# Tuning a minibinder against a nuclear transport factor 2 family protein

The starting design is an 82-residue helical minibinder set against its target, a nuclear transport factor 2 family protein from Alphaproteobacteria.

Target sequence: MRLIRTLTASLTAAVVFSTAALAGPAENAAGRFFERYDAQDVDGMVELFAEGASVHYVPFGPPGSLEEVGVAGWRGLIDAFPDLSNDVRSIRETADGRFAYVDVDISGTQAKDAFGIENQGRSYDVRHLFVVGIDEEGLITEMTAFWDNATWFRQLGRTDLTAGE

Starting binder: SNYFSSADMSAMAMTMAMGTMESMMEKAEKKKKKNGEDPDEIDEELIEEVMKKAENIFKVFGPENYEELMEKFKKRFKKMMQ

Computed backbone of the complex, before any changes:
Amino acid sequence: MRLIRTLTASLTAAVVFSTAALAGPAENAAGRFFERYDAQDVDGMVELFAEGASVHYVPFGPPGSLEEVGVAGWRGLIDAFPDLSNDVRSIRETADGRFAYVDVDISGTQAKDAFGIENQGRSYDVRHLFVVGIDEEGLITEMTAFWDNATWFRQLGRTDLTAGE
Amino acid sequence: SNYFSSADMSAMAMTMAMGTMESMMEKAEKKKKKNGEDPDEIDEELIEEVMKKAENIFKVFGPENYEELMEKFKKRFKKMMQ
């Protein structure tokens, strides 16, 4: 019967092969952040954040808002290091999908006096840990960054860690 | 302790404020070029926004001395406009 063959052919033609690896929501948000940061797309980085998000670059001091710590920090870093680049080693997500831990190497070459460091035209390449927390919509609500600031200063030519006192 | 001095935080805050200003000035310059306007003309609204953003940064990283940081920032801004 013609109808039975048509239904059988339709069912077999509807099989869709999918091998997509599923990254969780916090991993996706963190991945997009570093992709846009590597492109120096600060406006695009901001789009990933929820209203009232908190940013804490631990070696820079206190936590604060996306604008006063996040955007200001990124614009300051990009201005001082115009070739700033990220090399993400891994992103690991918590079981509940709400946090991502990013192991990343960040590098750049200093182009002007910045961050209390006299410009000597040196480069840095320093490992960072970012902790990225999201809301139910997948927007970043908190971001905390850790790195060895003494190593960062040393690579850039500042060896006296007490000079700012 | 791995934490740095208040002078280091002030220097970081100044870097952040200067970078924010450079970004805002560049964006305004590009917009004026697209509109056929004088790219070197800086309107009062842009200056007010730059000063407000710088002040907010200094209040986070140097709350006890943000007025001094603002005075230093204003001097640097004026020199750059010359």

The binder's first helix lays Met12, Thr15 and Met16 across a largely nonpolar surface that includes target Phe60, Ala72 and Phe115, while binder Asp8 and Ser23 add polar contacts on either side. The second helix brings binder Phe61 against target Phe60, Pro62 and Val69.

All structures and outcomes here are computed predictions, and none has been confirmed by experiment. Each step alters the baseline, meaning the best design so far, and every change refers to a binder residue.

## Step 1: D8Q+T20D

Q: In the first helix, Asp8 forms a salt bridge with target Arg158, and Thr20 grazes target Ala72 and Arg75. What happens when D8Q+T20D moves the negative charge?

A: Predicted affinity falls sharply, and no reliable pose emerges. Losing the salt bridge or placing an acid beside the interface could each be responsible. The starting design remains the baseline.

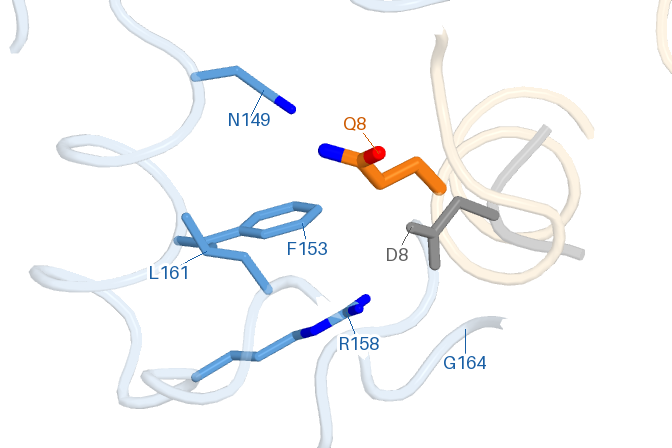
D8Q near target Phe153 and Arg158, with the old side chain gray, the new one orange and target residues blue. Here and below, any dashes link polar atoms that lie close in one sampled model; the text counts only contacts that most of the models share.

## Step 2: T15Y+G19Y

Q: Binder Thr15 rests on target Gly76, Ala114 and Phe115, hydrogen bonding to the last one's backbone. A turn later, Gly19 skims target Arg75, Gly76 and Asp79. How do two tyrosines fare?

A: They bring a large predicted loss and are dropped. The binder's placement becomes uncertain, perhaps because the helix lies too close to the target to fit both rings.

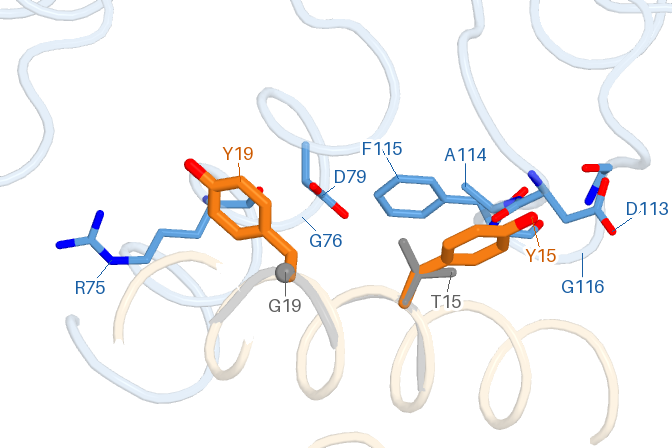
T15Y+G19Y with target Arg75, Gly76, Asp79, Ala114 and Phe115.

## Step 3: E37K+D38N

Q: Glu37 and Asp38 occupy a binder loop and make no lasting target contact. Does replacing these acids with lysine and asparagine matter?

A: The prediction is essentially unchanged, so the baseline stays. Neither new residue engages the target, suggesting that charge here counts for little.

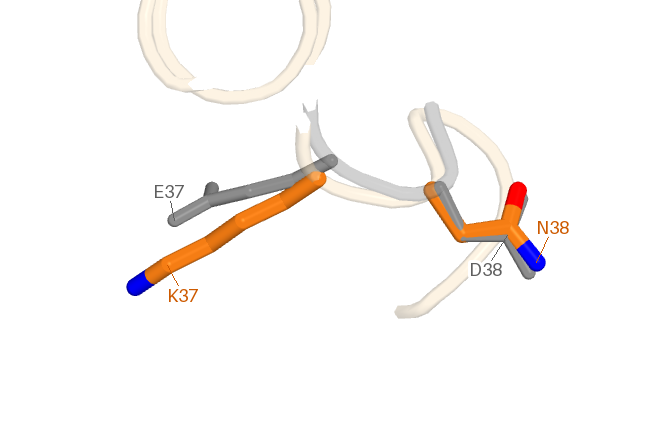
E37K+D38N, with no target residue close enough to draw.

## Step 4: S1D

Q: Ser1, at the binder's tip, has no regular partner on the target. What does an aspartate do there?

A: It comes out level with the baseline and is not kept. Asp1 finds no partner either.

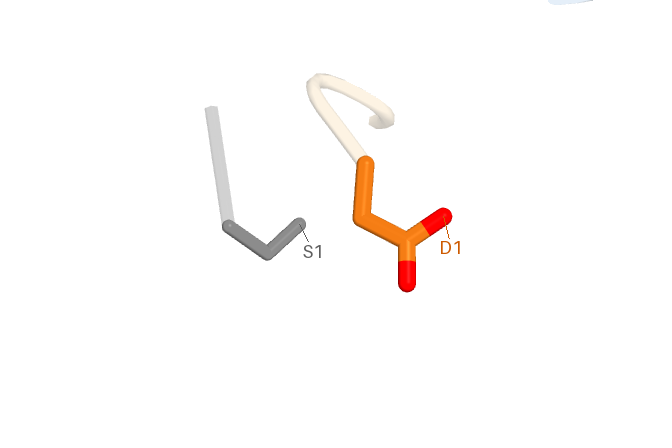
S1D, with no target residue in range.

## Step 5: G19A

Q: Binder Gly19 only brushes target Arg75, Gly76 and Asp79. What follows from adding a methyl group?

A: Predicted affinity rises, and G19A enters the baseline. Ala19 settles against target Arg75 and Asp79, probably filling a small gap, and alanine also favors a helix more than glycine does. The gain comes even though binder Thr15 leaves target Gly76 and binder Glu22 approaches the similarly charged target Asp79.

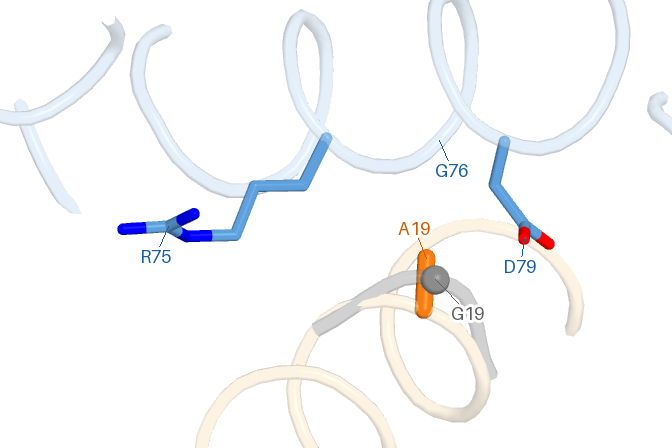
G19A with target Arg75, Gly76 and Asp79.

## Step 6: A19V+F61L

Q: Binder Ala19 meets target Arg75 and Asp79, while Phe61 in the second helix nestles among target Phe60, Pro62 and Val69. What if the first grows to valine and the second shrinks to leucine?

A: The variant is far inferior by the score and is discarded. Val19 adds contact with target Gly76, but Leu61 hardly reaches the ring's former partners, and binder Lys27 loses its salt bridge to target Asp43. Poorer packing at 61 is a plausible cause, as is a branched side chain at 19.

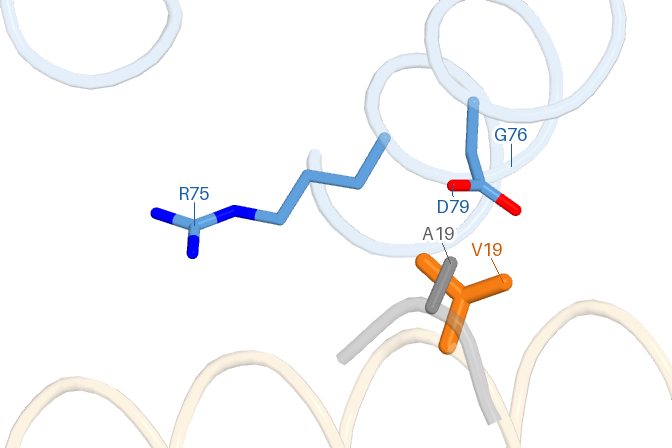
A19V with target Arg75, Gly76 and Asp79.

## Step 7: A7L+A19W

Q: Early in the first helix, Ala7 lies against target Gly164 and Glu165, while Ala19 touches target Arg75 and Asp79. How does enlarging them to leucine and tryptophan turn out?

A: The predicted loss is large, and the baseline holds. With no dependable pose, the reason can only be inferred, but tryptophan seems too big for the space at 19.

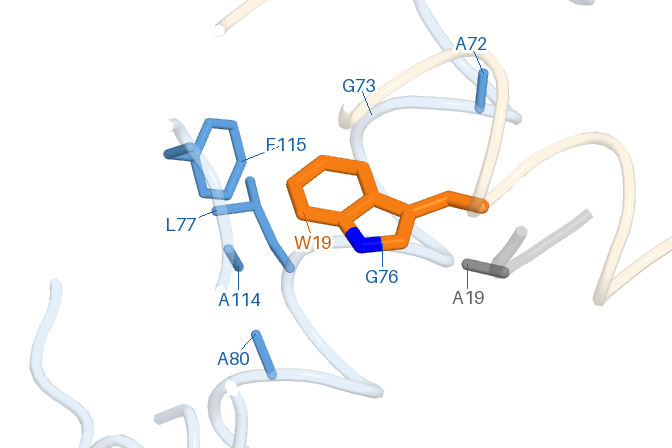
A19W with target Ala72, Gly73, Gly76 and Phe115.

## Step 8: A7N+S23Q

Q: Binder Ala7 contacts target Gly164 and Glu165, and Ser23, farther along the same helix, hydrogen bonds to target Arg75. What do two amide side chains bring?

A: The result is a tie, and neither is adopted. Asn7 gains a hydrogen bond to the backbone of target Gly164. Gln23 still touches target Arg75 but without the hydrogen bond, and binder Lys27 parts from target Asp43. These effects may cancel.

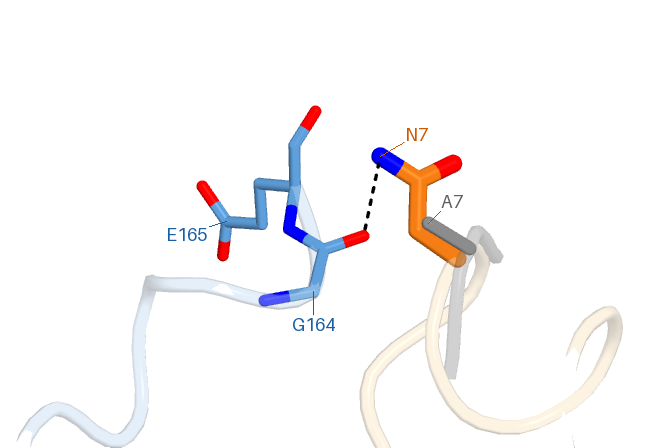
A7N with target Gly164 and Glu165.

## Step 9: A19L

Q: The methyl group of binder Ala19 sits against target Arg75 and Asp79. How does leucine compare when it is the only change?

A: Predicted affinity falls steeply, so alanine stays. The binder can no longer be placed with confidence. This isolates position 19 and suggests that a bulky side chain there pushes the helix away from the target.

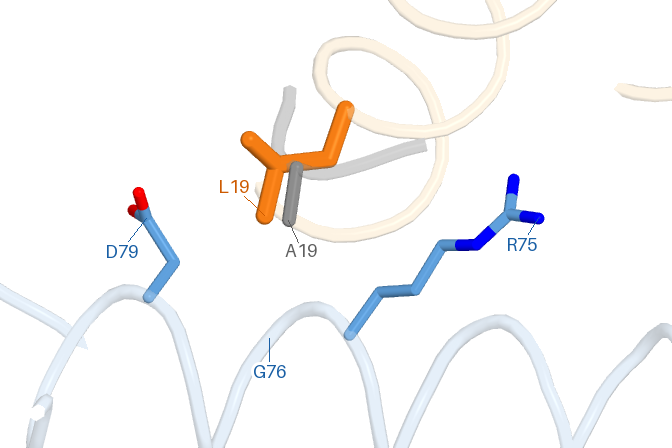
A19L with target Arg75, Gly76 and Asp79.

## Step 10: F4L+E22K

Q: In the baseline, Phe4 of the binder's opening loop leans on target Pro59, and Glu22 of the first helix lies near target Asp79. What comes of F4L+E22K?

A: The pair is superior by the score and joins G19A in the baseline. Leu4 tucks against target Phe60 and Phe153. Lys22 forms a salt bridge with target Asp79, although the positive target Lys112 is also close. Turning repulsion into attraction probably helps, as may the new hydrophobic packing, but their shares cannot be separated.

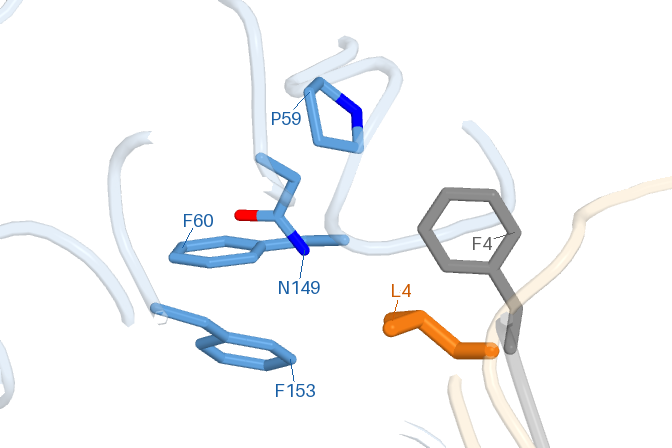
F4L with target Pro59, Phe60, Asn149 and Phe153.

## Step 11: N56R

Q: Asn56 in the binder's second helix touches target Glu68. What is the effect of offering that acid an arginine?

A: Predicted affinity holds steady, and the change is left out. Arg56 does form the salt bridge, but the cost of shedding water and restraining a flexible side chain may offset it.

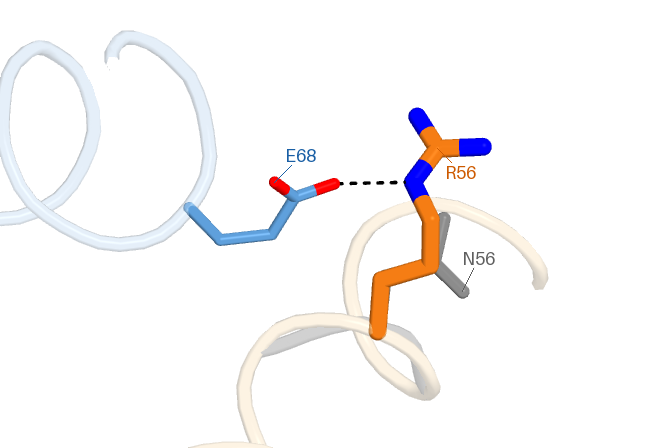
N56R with target Glu68.

## Step 12: L4I+T15W

Q: Binder Leu4 contacts target Phe60 and Phe153. Binder Thr15 lies on target Ala114 and Phe115, with a hydrogen bond to the latter's backbone. How do isoleucine and tryptophan serve in their places?

A: A large predicted loss leaves the baseline intact. Trp15 spreads over more of the target and bonds to the backbone of target Gly76 instead. Meanwhile, Ile4 misses target Phe153, and binder Met16 loses target Phe60. The large ring may gain its contacts at the expense of the surrounding fit, though L4I could also contribute.

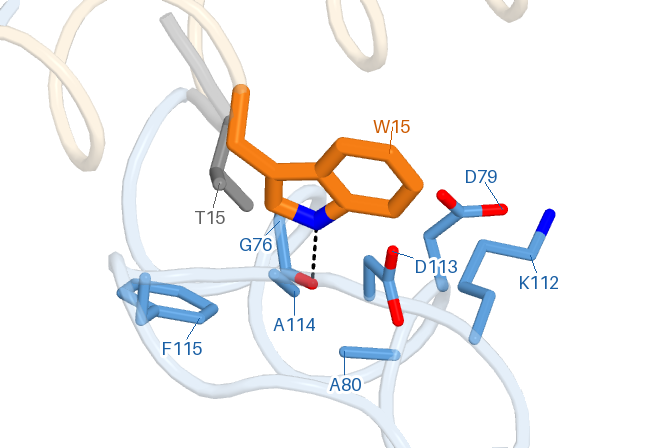
T15W with target Gly76, Asp79, Lys112, Ala114 and Phe115.

## Step 13: S10A+K72E

Q: Neither Ser10 in the binder's first helix nor Lys72 in its third consistently touches the target. Does S10A+K72E shift the prediction?

A: Not appreciably, and the baseline stands. Both replacements stay out of the interface, which probably explains why even a charge reversal is tolerated.

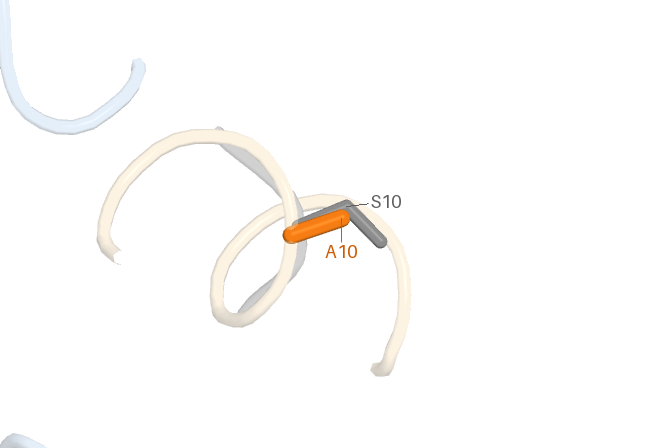
S10A, with no target residue near enough to show.

## Step 14: D8W+T15F

Q: Binder Asp8 pairs with target Arg158, and binder Thr15 holds its place on target Ala114 and Phe115. What if both turn aromatic?

A: This design is far inferior by the score and is set aside. No trustworthy pose results. Tryptophan cannot make the salt bridge, and phenylalanine has no hydroxyl for a hydrogen bond, so lost polar contacts and added bulk are both suspects.

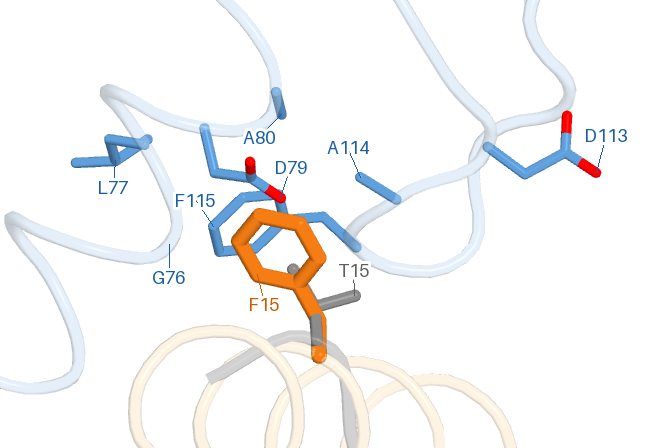
T15F with target Gly76, Asp79, Ala114 and Phe115.

## Step 15: A19G+V60H

Q: Binder Ala19 now rests on target Arg75, and Val60 in the second helix on target Glu68. Where does restoring glycine at 19 alongside histidine at 60 lead?

A: It leads to a draw, so the baseline keeps Ala19 and Val60. Gly19 makes only faint contact, while His60 meets target Pro62, Glu68 and Val69 and hydrogen bonds to the proline's backbone. Histidine may compensate for the missing methyl group, or alanine may matter less in this baseline.

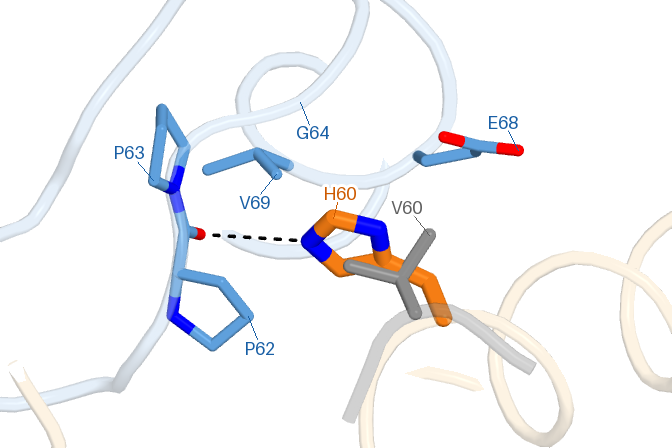
V60H with target Pro62, Glu68 and Val69.

## Step 16: N2S+I57F

Q: Asn2 in the binder's opening loop has no stable target contact, whereas Ile57 in the second helix presses on target Glu68 and Ala72. How does N2S+I57F compare?

A: Predicted affinity falls a long way, and neither change is kept. Ser2 grazes target Pro59 and Gly61, and Phe57 retains the isoleucine's partners. The contacts do not explain the loss.

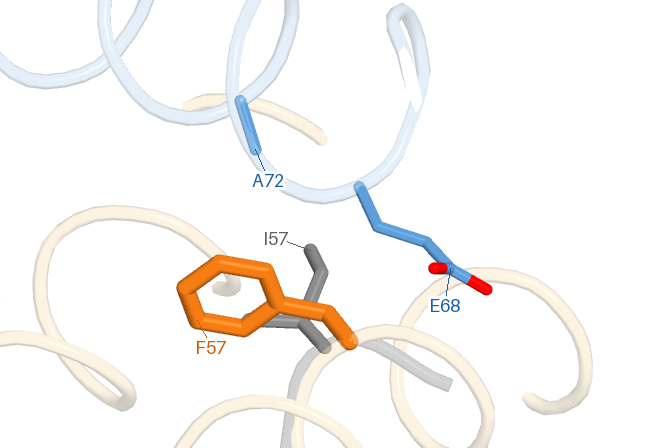
I57F with target Glu68 and Ala72.

## Step 17: D8E+K53L

Q: Binder Asp8 forms a salt bridge with target Arg158, and Lys53 in the second helix forms another with target Glu67. What happens with a longer acid at 8 and leucine at 53?

A: There is a predicted loss, and the baseline is retained. Glu8 preserves its bridge, but Leu53 scarcely reaches target Glu67, and binder Ile57 slips off target Glu68. The missing charge pair is the likelier cause, though D8E may play a part.

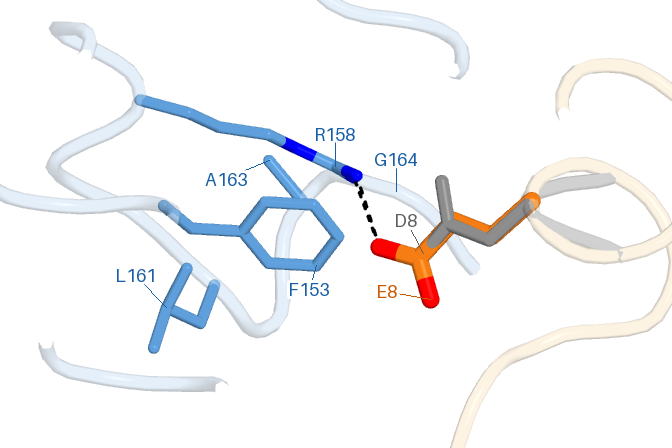
D8E with target Phe153, Arg158 and Leu161.

## Step 18: A7K

Q: In the current baseline, binder Ala7 has no persistent target contact. What does a long, positive lysine do here?

A: The outcome is neutral, and alanine remains. Lys7 just brushes target Gly164, apparently too lightly to matter.

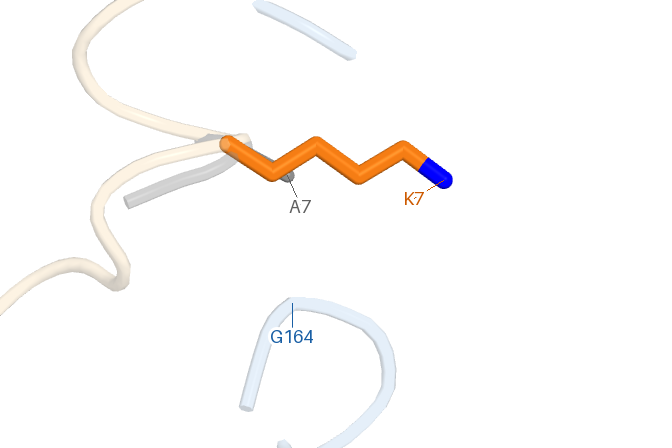
A7K with target Gly164.

## The resulting design

The best design overall carries F4L+G19A+E22K. It is far superior to the start by the score, and its interface is predicted with confidence.

Final binder: SNYLSSADMSAMAMTMAMATMKSMMEKAEKKKKKNGEDPDEIDEELIEEVMKKAENIFKVFGPENYEELMEKFKKRFKKMMQ

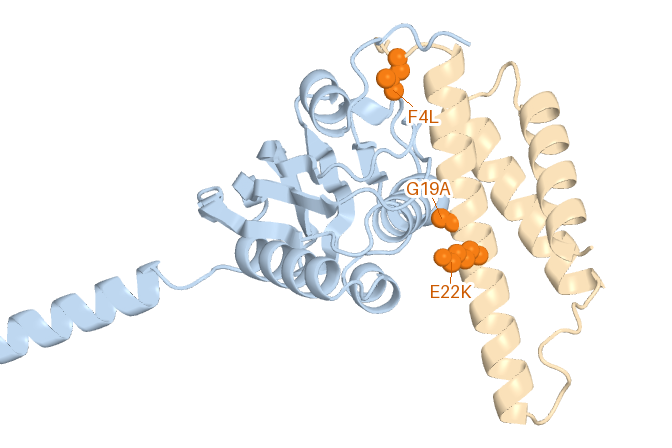
The final complex, with the target pale blue, the binder pale orange and the side chains of F4L+G19A+E22K as orange spheres.

## What this target wants from a binder

The predictions favor a close-fitting hydrophobic center. Binder Leu4, Met12, Met16 and Phe61 gather around target Phe60, and binder Ile57 covers target Ala72. Where the first helix runs close to the target, small side chains are preferred: alanine at 19, against target Arg75, and threonine at 15, bonded to the backbone of target Phe115.

Around that center, the favored design matches charges, pairing binder Asp8, Lys22 and Lys53 with target Arg158, Asp79 and Glu67, respectively. An extra salt bridge from binder position 56 brings no predicted gain, nor do the changes tried away from the interface.

The clearest thing to avoid is bulk at binder position 19. The predictions also discourage aromatic residues at 15 or 57, leucine in place of Phe61, and removing the charge at 8 or 53, although each of these is seen only together with another change.